The target is a GST N-terminal domain-containing protein from Gammaproteobacteria: MKLYFSKGACSLGVRILINELGLDVEYESVNLRSKTTEKGDNFLDINPKGAVPVLEITPEKRLTENVVILQYLADTHNAASLLPAVVKSLKEEQ

The starting nanobody, numbered sequentially rather than by an antibody scheme: QVQLQESGGGLVQAGGSLRLSCAASGNISSSYSNGWYRQAPGKEREFVAAIYGDDYINYADSVKGRFTISRDNAKNTVYLQMNSLKPEDTAVYYCASGFGTYWGQGTQVTVSS

Computed backbone of the complex, before any changes:
């Protein structure tokens, strides 16, 4: 799996859950001003909304939105019990 | 606010089928995910099936090929078609929406051998 993220963007909840679950995830940073990835790709081809995070499950299947990605990861790893703490952390970051 | 109500549970013989429904009081497509979870006595609640975003569907390995999740946005209803039921499928089945914020009260499914 690959996670598109931006330093300082609100993707902390997804990264926390990845870490708690011990998942092997490739990270690729996105410059939100230029809409380019660290590999030089046009991020608007990856997510037309231009927003992070984006979880690439396969090259053909990507999930957008923090809450969708969190639910997918928790479900796939039988970790729904972690979601209340992650949700609380997200609300407190606002 | 979304209120969720499960229905369609009951007692069924092994090999049988049930269709669960989860009726919502609000627009469920706006919650970005809809899912079914189950809890057997003395066990943790476990993932069964979910629709993520518009059309990404995932199933627990234990139910793949036997269960089918679907969503009717016009009726604000999520379904779980359960075929080839086994005694180990016995549990209270819950639907959830809105990133686990909204949960139904649960419906009992009992599969006898």
């Amino acid at each position: 799996m690959k996670l598109y993220f931006s330093k300082g963007a609100c993707s902390l909840g997804v990264r926390i859950l990845i870490n708690e679950l011990g998942l092997d995830v490739e990270y690729e940073s996105v410059n939100l001003r230029s809409k380019t990835t660290e590999k030089g790709d046009n991020f608007l081809d990856i997510n037309p909304k231009g927003a992070v995070p984006v979880l690439e499950i396969t090259p053909e299947k990507r999930l957008t939105e923090n809450v969708v990605i969190l639910q997918y990861l928790a479900d796939t790893h039988n970790a729904a019990s972690l979601l209340p703490a992650v949700v609380k952390s997200l609300k407190e970051e606002q | 606010q979304v209120q969720l109500q499960e229905s369609g549970g009951g007692l069924v013989q092994a090999g049988g089928s049930l269709r669960l429904s989860c009726a919502a009081s609000g627009n469920i497509s706006s919650s970005y995910s809809n899912g079914w979870y189950r809890q057997a006595p003395g066990k943790e609640r476990e993932f069964v099936a979910a629709i993520y975003g518009d059309d990404y569907i995932n199933y627990a390995d234990s139910v793949k090929g036997r269960f089918t999740i679907s969503r009717d946005n016009a009726k604000n209803t999520v379904y779980l078609q359960m075929n080839s039921l086994k005694p180990e499928d016995t549990a209270v089945y819950y639907c959830a929406s809105g990133f686990g914020t909204y949960w139904g009260q649960g419906t009992q499914v009992t599969v006898s051998s």

Every structure and every change in binding described here is predicted by computation, not measured.

What do the CDR2 mutations A50V, Y52H and G53L do together? Binder A50 and G53 graze target D75 and V68, respectively, while Y52 lies against target L63, Q71, Y72 and D75, hydrogen bonding to the last. The variant scores far below the starting design, which remains the incumbent. It has no reliable modelled pose, and the blame cannot be divided.

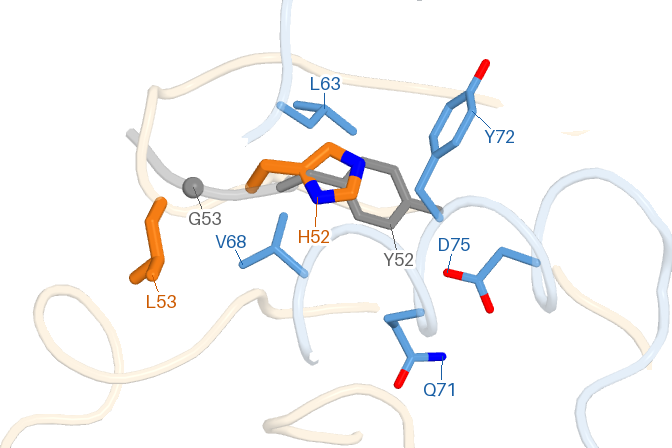
Y52H and G53L overlaid on the earlier pose near target L63, V68, Q71, Y72 and D75, with old side chains gray, new ones orange and target residues blue. Dashes in these pictures mark polar contacts in a single prediction; only those that persist from model to model count as bonds in the text.

How about Y56L, N58Q and F99S? In CDR2, Y56 touches target I57, K61, L63 and Y72, and N58 hydrogen bonds to target T76. In CDR3, F99 covers target V67, L70, Q71, L83 and V87. The modelled interaction gets stronger, making this the incumbent. L56 keeps the tyrosine's contacts except I57, Q58 rests against target Y72 and T76, and S99 hydrogen bonds to the target's V67 backbone. That bond may offset the lost hydrophobic contact, though no mutation is isolated.

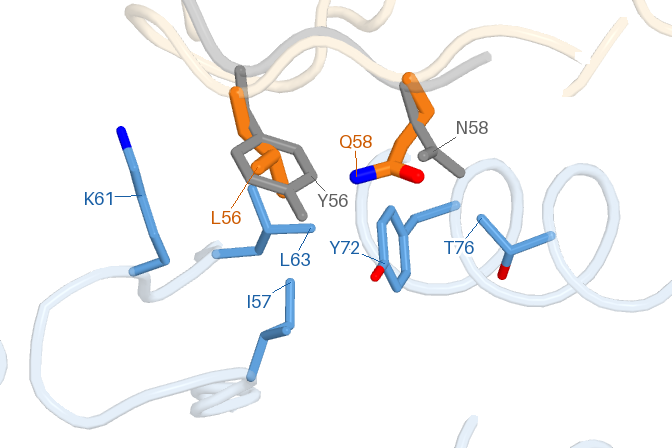
Y56L and N58Q beside target I57, K61, L63, Y72 and T76.

What happens with G53T alone, at the glycine that brushes target V68? This is a far poorer predicted binder, with no dependable placement on the target. The loop may need glycine's backbone freedom, or simply lack room for a side chain.

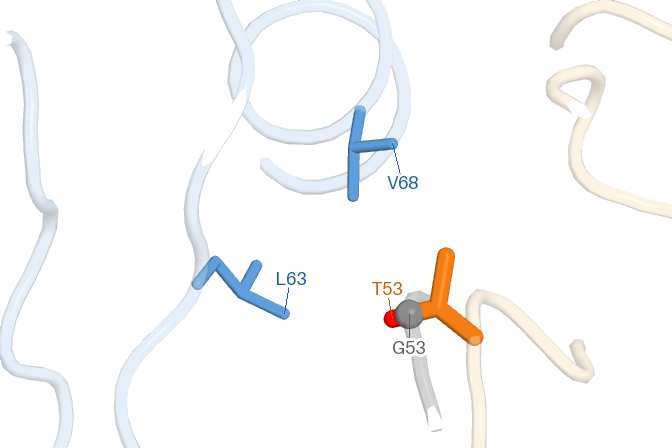
G53T near target L63 and V68.

And Y32W, G53D and G98A together? Y32, in CDR1, and G53 both skim target V68, while G98, in CDR3, makes no consistent contact. The variant comes out far behind in the prediction, its pose uncertain. Given the previous round, losing G53 could be enough.

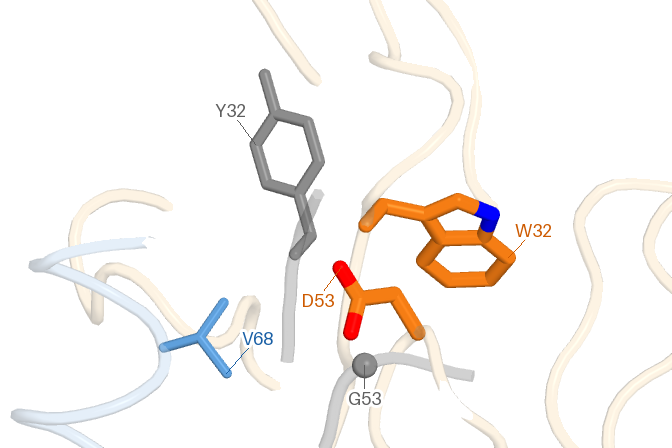
G53D and Y32W overlaid on the earlier pose beside target V68.

What does G98Y do by itself, putting a ring at that unengaged position? The prediction is about level, so the incumbent stays. Y98 finds no lasting partner, and binder L56 loses touch with target K61. Bulk here seems tolerated but unrewarded.

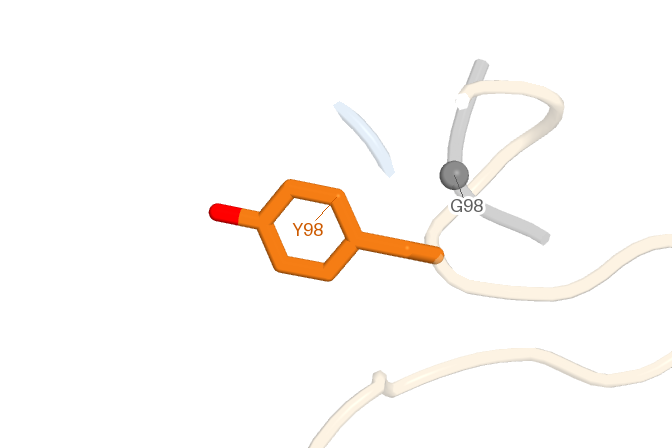
G98Y, with no target residue close enough to draw.

Where do Y52F, L56I and G100Q lead? Y52 hydrogen bonds to target D75, L56 touches target K61, L63 and Y72, and the backbone of G100, in CDR3, bonds to target Q71. The design scores far below the incumbent and yields no trustworthy pose. Phenylalanine lacks the hydroxyl for the D75 bond, one possible cause among several.

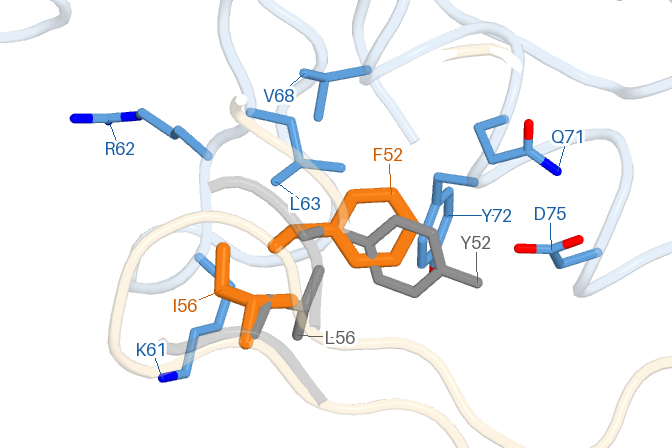
Y52F and L56I overlaid on the earlier pose near target K61, L63, Q71, Y72 and D75.

What if Y52F comes with Y32D and S99A instead? Besides the Y52 contacts, these involve Y32's light touch on target V68 and S99's bond to the target's V67 backbone. The modelled interaction gets much weaker, and the pose is unresolved. Removing the bonding hydroxyls of Y52 and S99 may matter, as may the added charge.

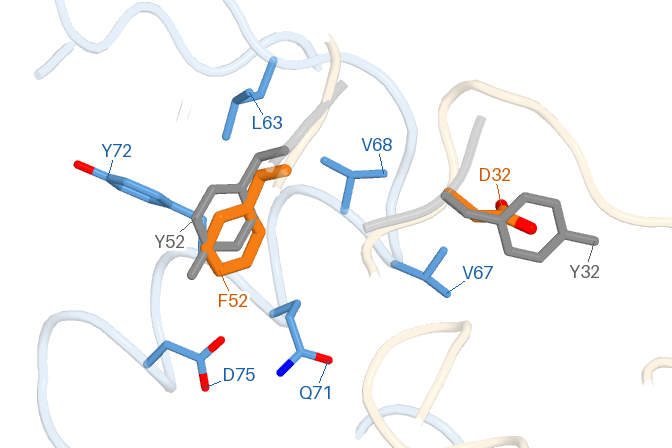
Y52F and Y32D near target L63, V67, V68, Q71, Y72 and D75.

How does S31I fare, at a CDR1 serine that only brushes target E65, V67 and V68? It comes out behind in the prediction and is dropped. I31 makes no persistent contact, but such faint losses explain little.

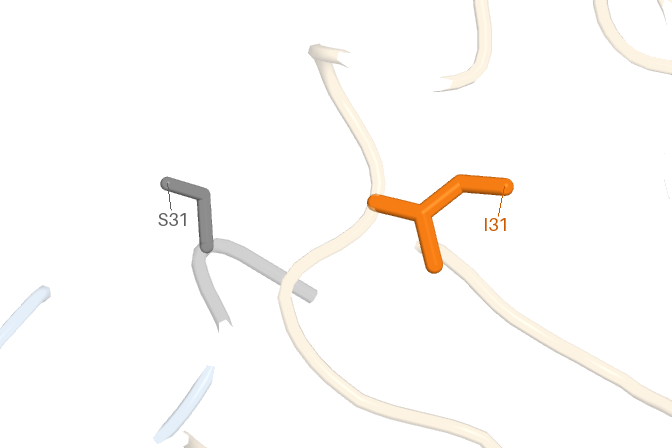
S31I with the old binder overlaid on the new pose, and no target residue close enough to draw.

What about Y32L, G98H and G100H? Y32 grazes target V68, G98 has no regular partner, and G100 bonds to target Q71 through its backbone. This is a far better predicted binder, and it becomes the incumbent. H98 touches target V67 and makes a backbone bond to Q71. H100 lies against target Q71, A80 and L83 and hydrogen bonds to D75. L32 holds no steady contact, but binder S33 now meets target V68, and S99 gains a backbone bond to Q71. Histidine's flat, polar ring plausibly suits this mixed surface, though the credit belongs to the set.

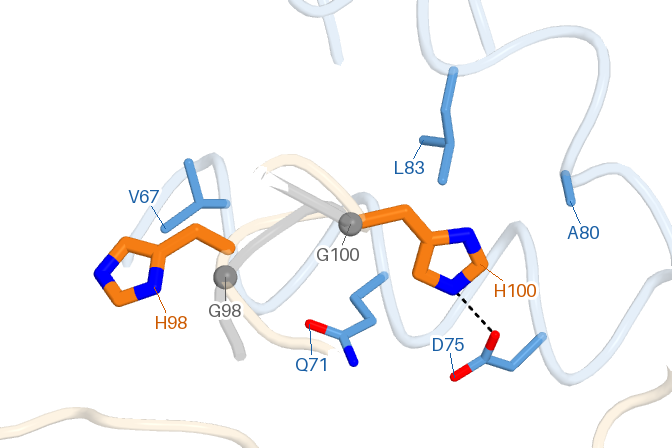
G100H and G98H beside target V67, Q71, D75, A80 and L83.

What follows from S33R, G35P and A96L? In CDR1, S33 touches target V68 and G35 skims target Q71, to which A96 in CDR3 bonds through its backbone. The variant scores far below the incumbent. R33 meets target Q71 and forms a salt bridge with D75, but P35 and L96 are disengaged and the pose shifts. Binder Y37 loses its bond to target Q71, Y52 trades target L63 for V68, and H98 leaves target V67. The salt bridge apparently cannot repay that disruption.

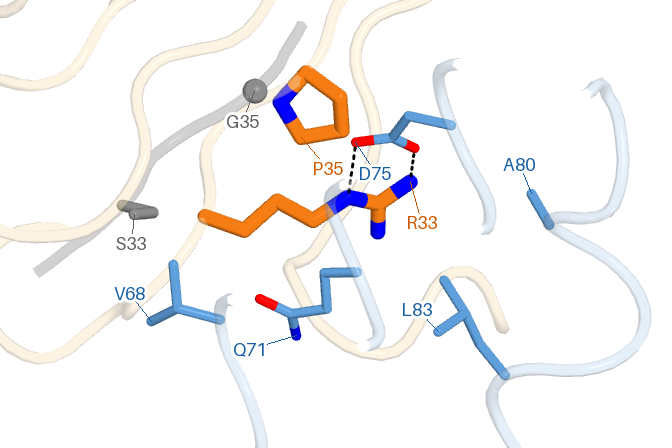
S33R and G35P near target V68, Q71, D75, A80 and L83.

What does S33Y do alone to that serine beside target V68? The modelled interaction gets much weaker. Y33 touches target Q71 instead, while binder H98 and S99 lose their bonds to Q71, and S99 its bond to target V67. A large side chain here probably displaces CDR3.

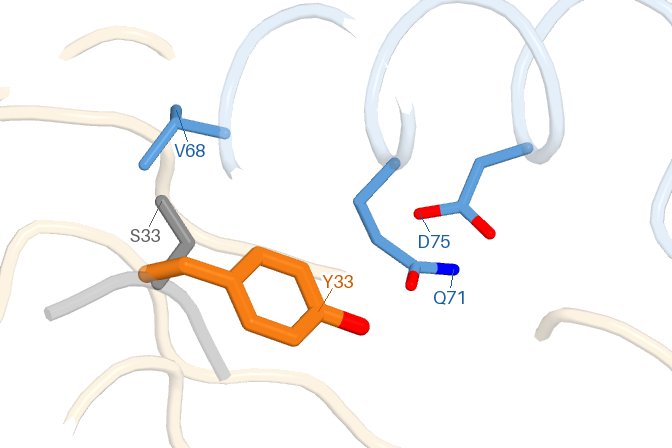
S33Y beside target V68, Q71 and D75.

How does Y52H behave alone, replacing the tyrosine bonded to target D75? It falls far behind in the prediction. H52 still touches target L63, Q71, Y72 and D75, but the hydrogen bond is gone, presumably beyond the shorter ring's reach. Binder S33 and H98 also lose target V68 and V67, respectively.

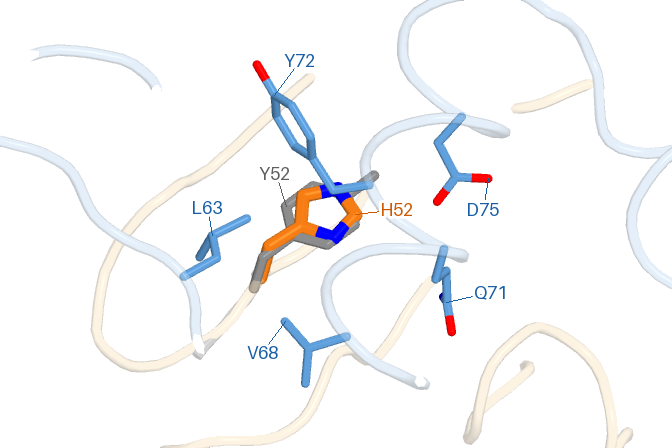
Y52H among target L63, V68, Q71, Y72 and D75.

What if S31R joins the reversions L56Y and S99F? S31 now hydrogen bonds to target E65, L56 touches target K61, L63 and Y72, and S99 bonds to target V67 and Q71 and touches L83. The result is a far poorer predicted binder. R31 finds no partner, Y56 regains target I57, and F99 meets target V67, Q71 and V87. The V67 bond disappears, however, and H98 loses its hold on both V67 and Q71, suggesting that added bulk unsettles CDR3.

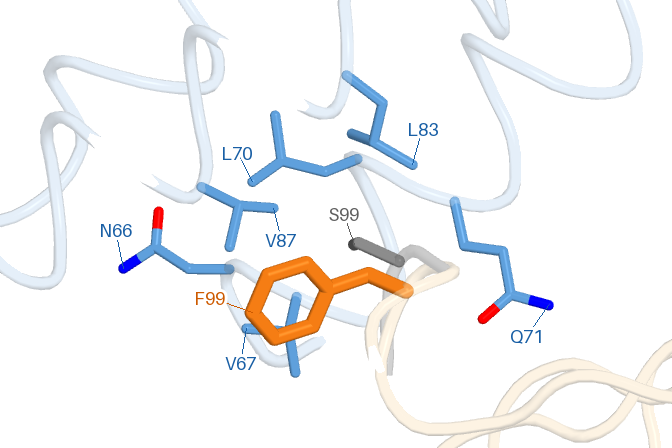
S99F near target V67, L70, Q71, L83 and V87.

What does S31I do on this incumbent, where the serine bonds to target E65? It scores above the incumbent and replaces it. I31 has no stable target contact, so the contacts do not explain the gain. With the earlier S31I round going the other way, the effect seems to depend on the surrounding sequence.

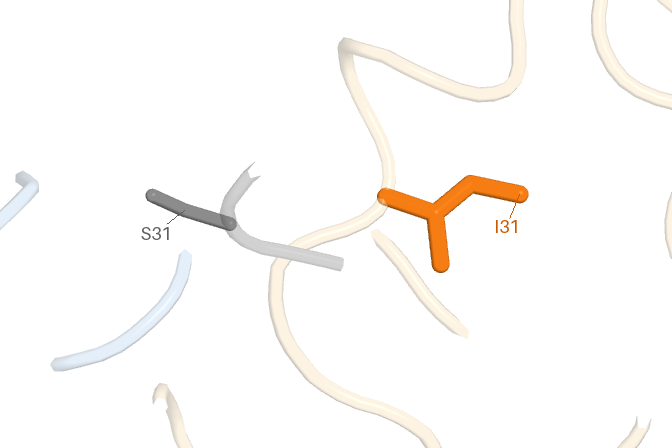
S31I with the old binder overlaid on the new pose, and no target residue within drawing range.

What about Y52L, in place of the ring that meets target L63, Q71, Y72 and D75? The variant scores far below the incumbent, without a credible pose. Leucine offers neither an aromatic face nor a hydroxyl, and both probably matter.

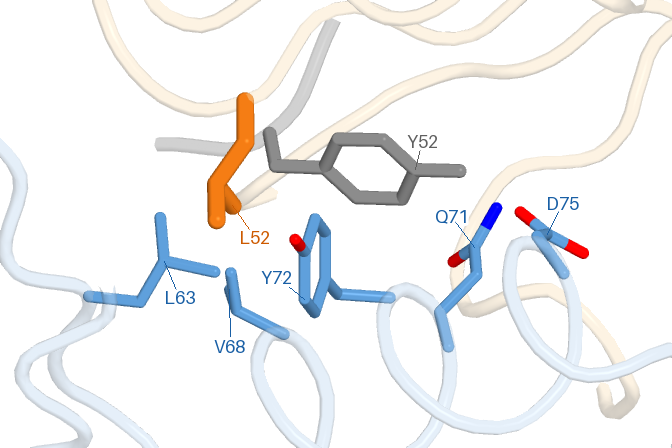
Y52L overlaid on the earlier pose near target L63, V68, Q71, Y72 and D75.

How do Q58N, S99F and H100E combine? Q58 touches target Y72 and T76, S99 bonds to target V67 and Q71, and H100 spans target Q71, A80 and L83 while bonding to D75. The modelled interaction gets much weaker. N58 bonds to target T76 and F99 covers target V67, L70, L83 and V87, but E100 disengages, perhaps repelled by target D75. Binder S33 and A96 also lose their bonds to target Q71.

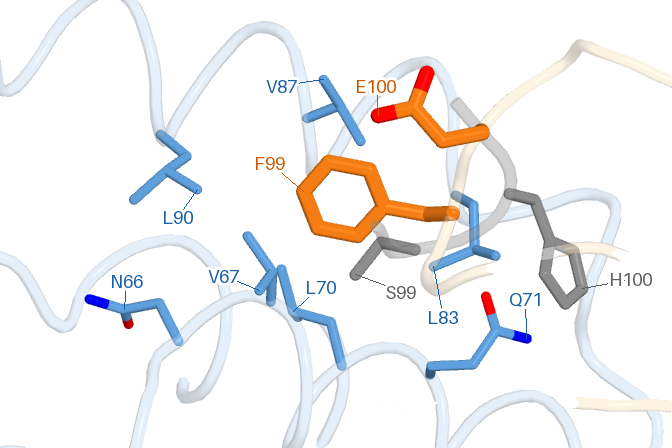
S99F and H100E near target V67, L70, Q71, L83 and V87.

And L56R, S97D and S99G? L56 lies against target K61, L63 and Y72, S97 in CDR3 grazes target Q71, and S99 bonds to target V67 and Q71. The design comes out far behind in the prediction, with no convincing pose. Arginine near target K61 or the loss of S99's hydroxyl could contribute, but neither is isolated.

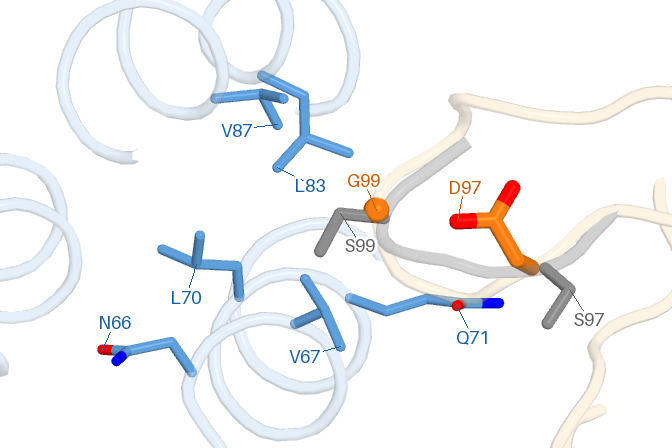
S99G and S97D overlaid on the earlier pose near target V67, L70, Q71, L83 and V87.

The best design overall carries S31I, Y32L, Y56L, N58Q, G98H, F99S and G100H, and is a far better predicted binder than the start, with a confidently modelled interface: QVQLQESGGGLVQAGGSLRLSCAASGNISSILSNGWYRQAPGKEREFVAAIYGDDLIQYADSVKGRFTISRDNAKNTVYLQMNSLKPEDTAVYYCASHSHTYWGQGTQVTVSS

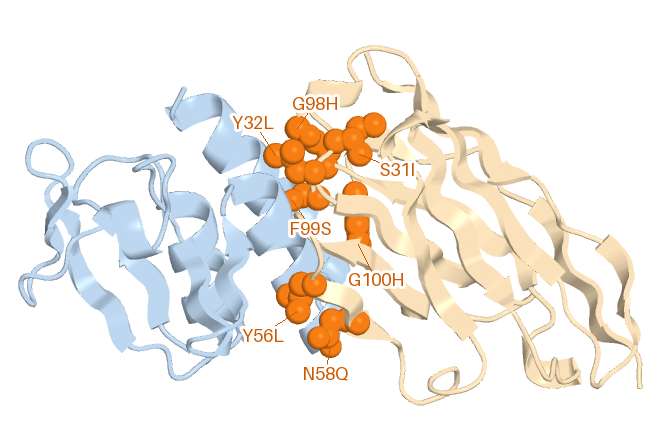
The final complex, with the target pale blue, the binder pale orange and the changed side chains as orange spheres.

What does this target want? The predictions favor a hydrogen bond network around its helical Q71 and D75. Binder Y37, Y52 and H100 bond to D75, with framework F47 alongside, while S33, Y37 and the backbones of A96, H98 and S99 bond to Q71. Around this, binder L32 and S33 cover target V68, L56 meets target K61, L63 and Y72, and Q58 meets target Y72 and T76.

On the binder, the best supported choices are tyrosine at 52, glycine at 53 and a small residue at 33. Leucine at 32 and 56, glutamine at 58, serine at 99 and histidines at 98 and 100 are favored only as parts of combinations, and isoleucine at 31 only in the later background. The predictions argue against replacing Y52 or G53, against bulk at 33 and, less directly, against phenylalanine at 99 or an acid at 100, close to target D75.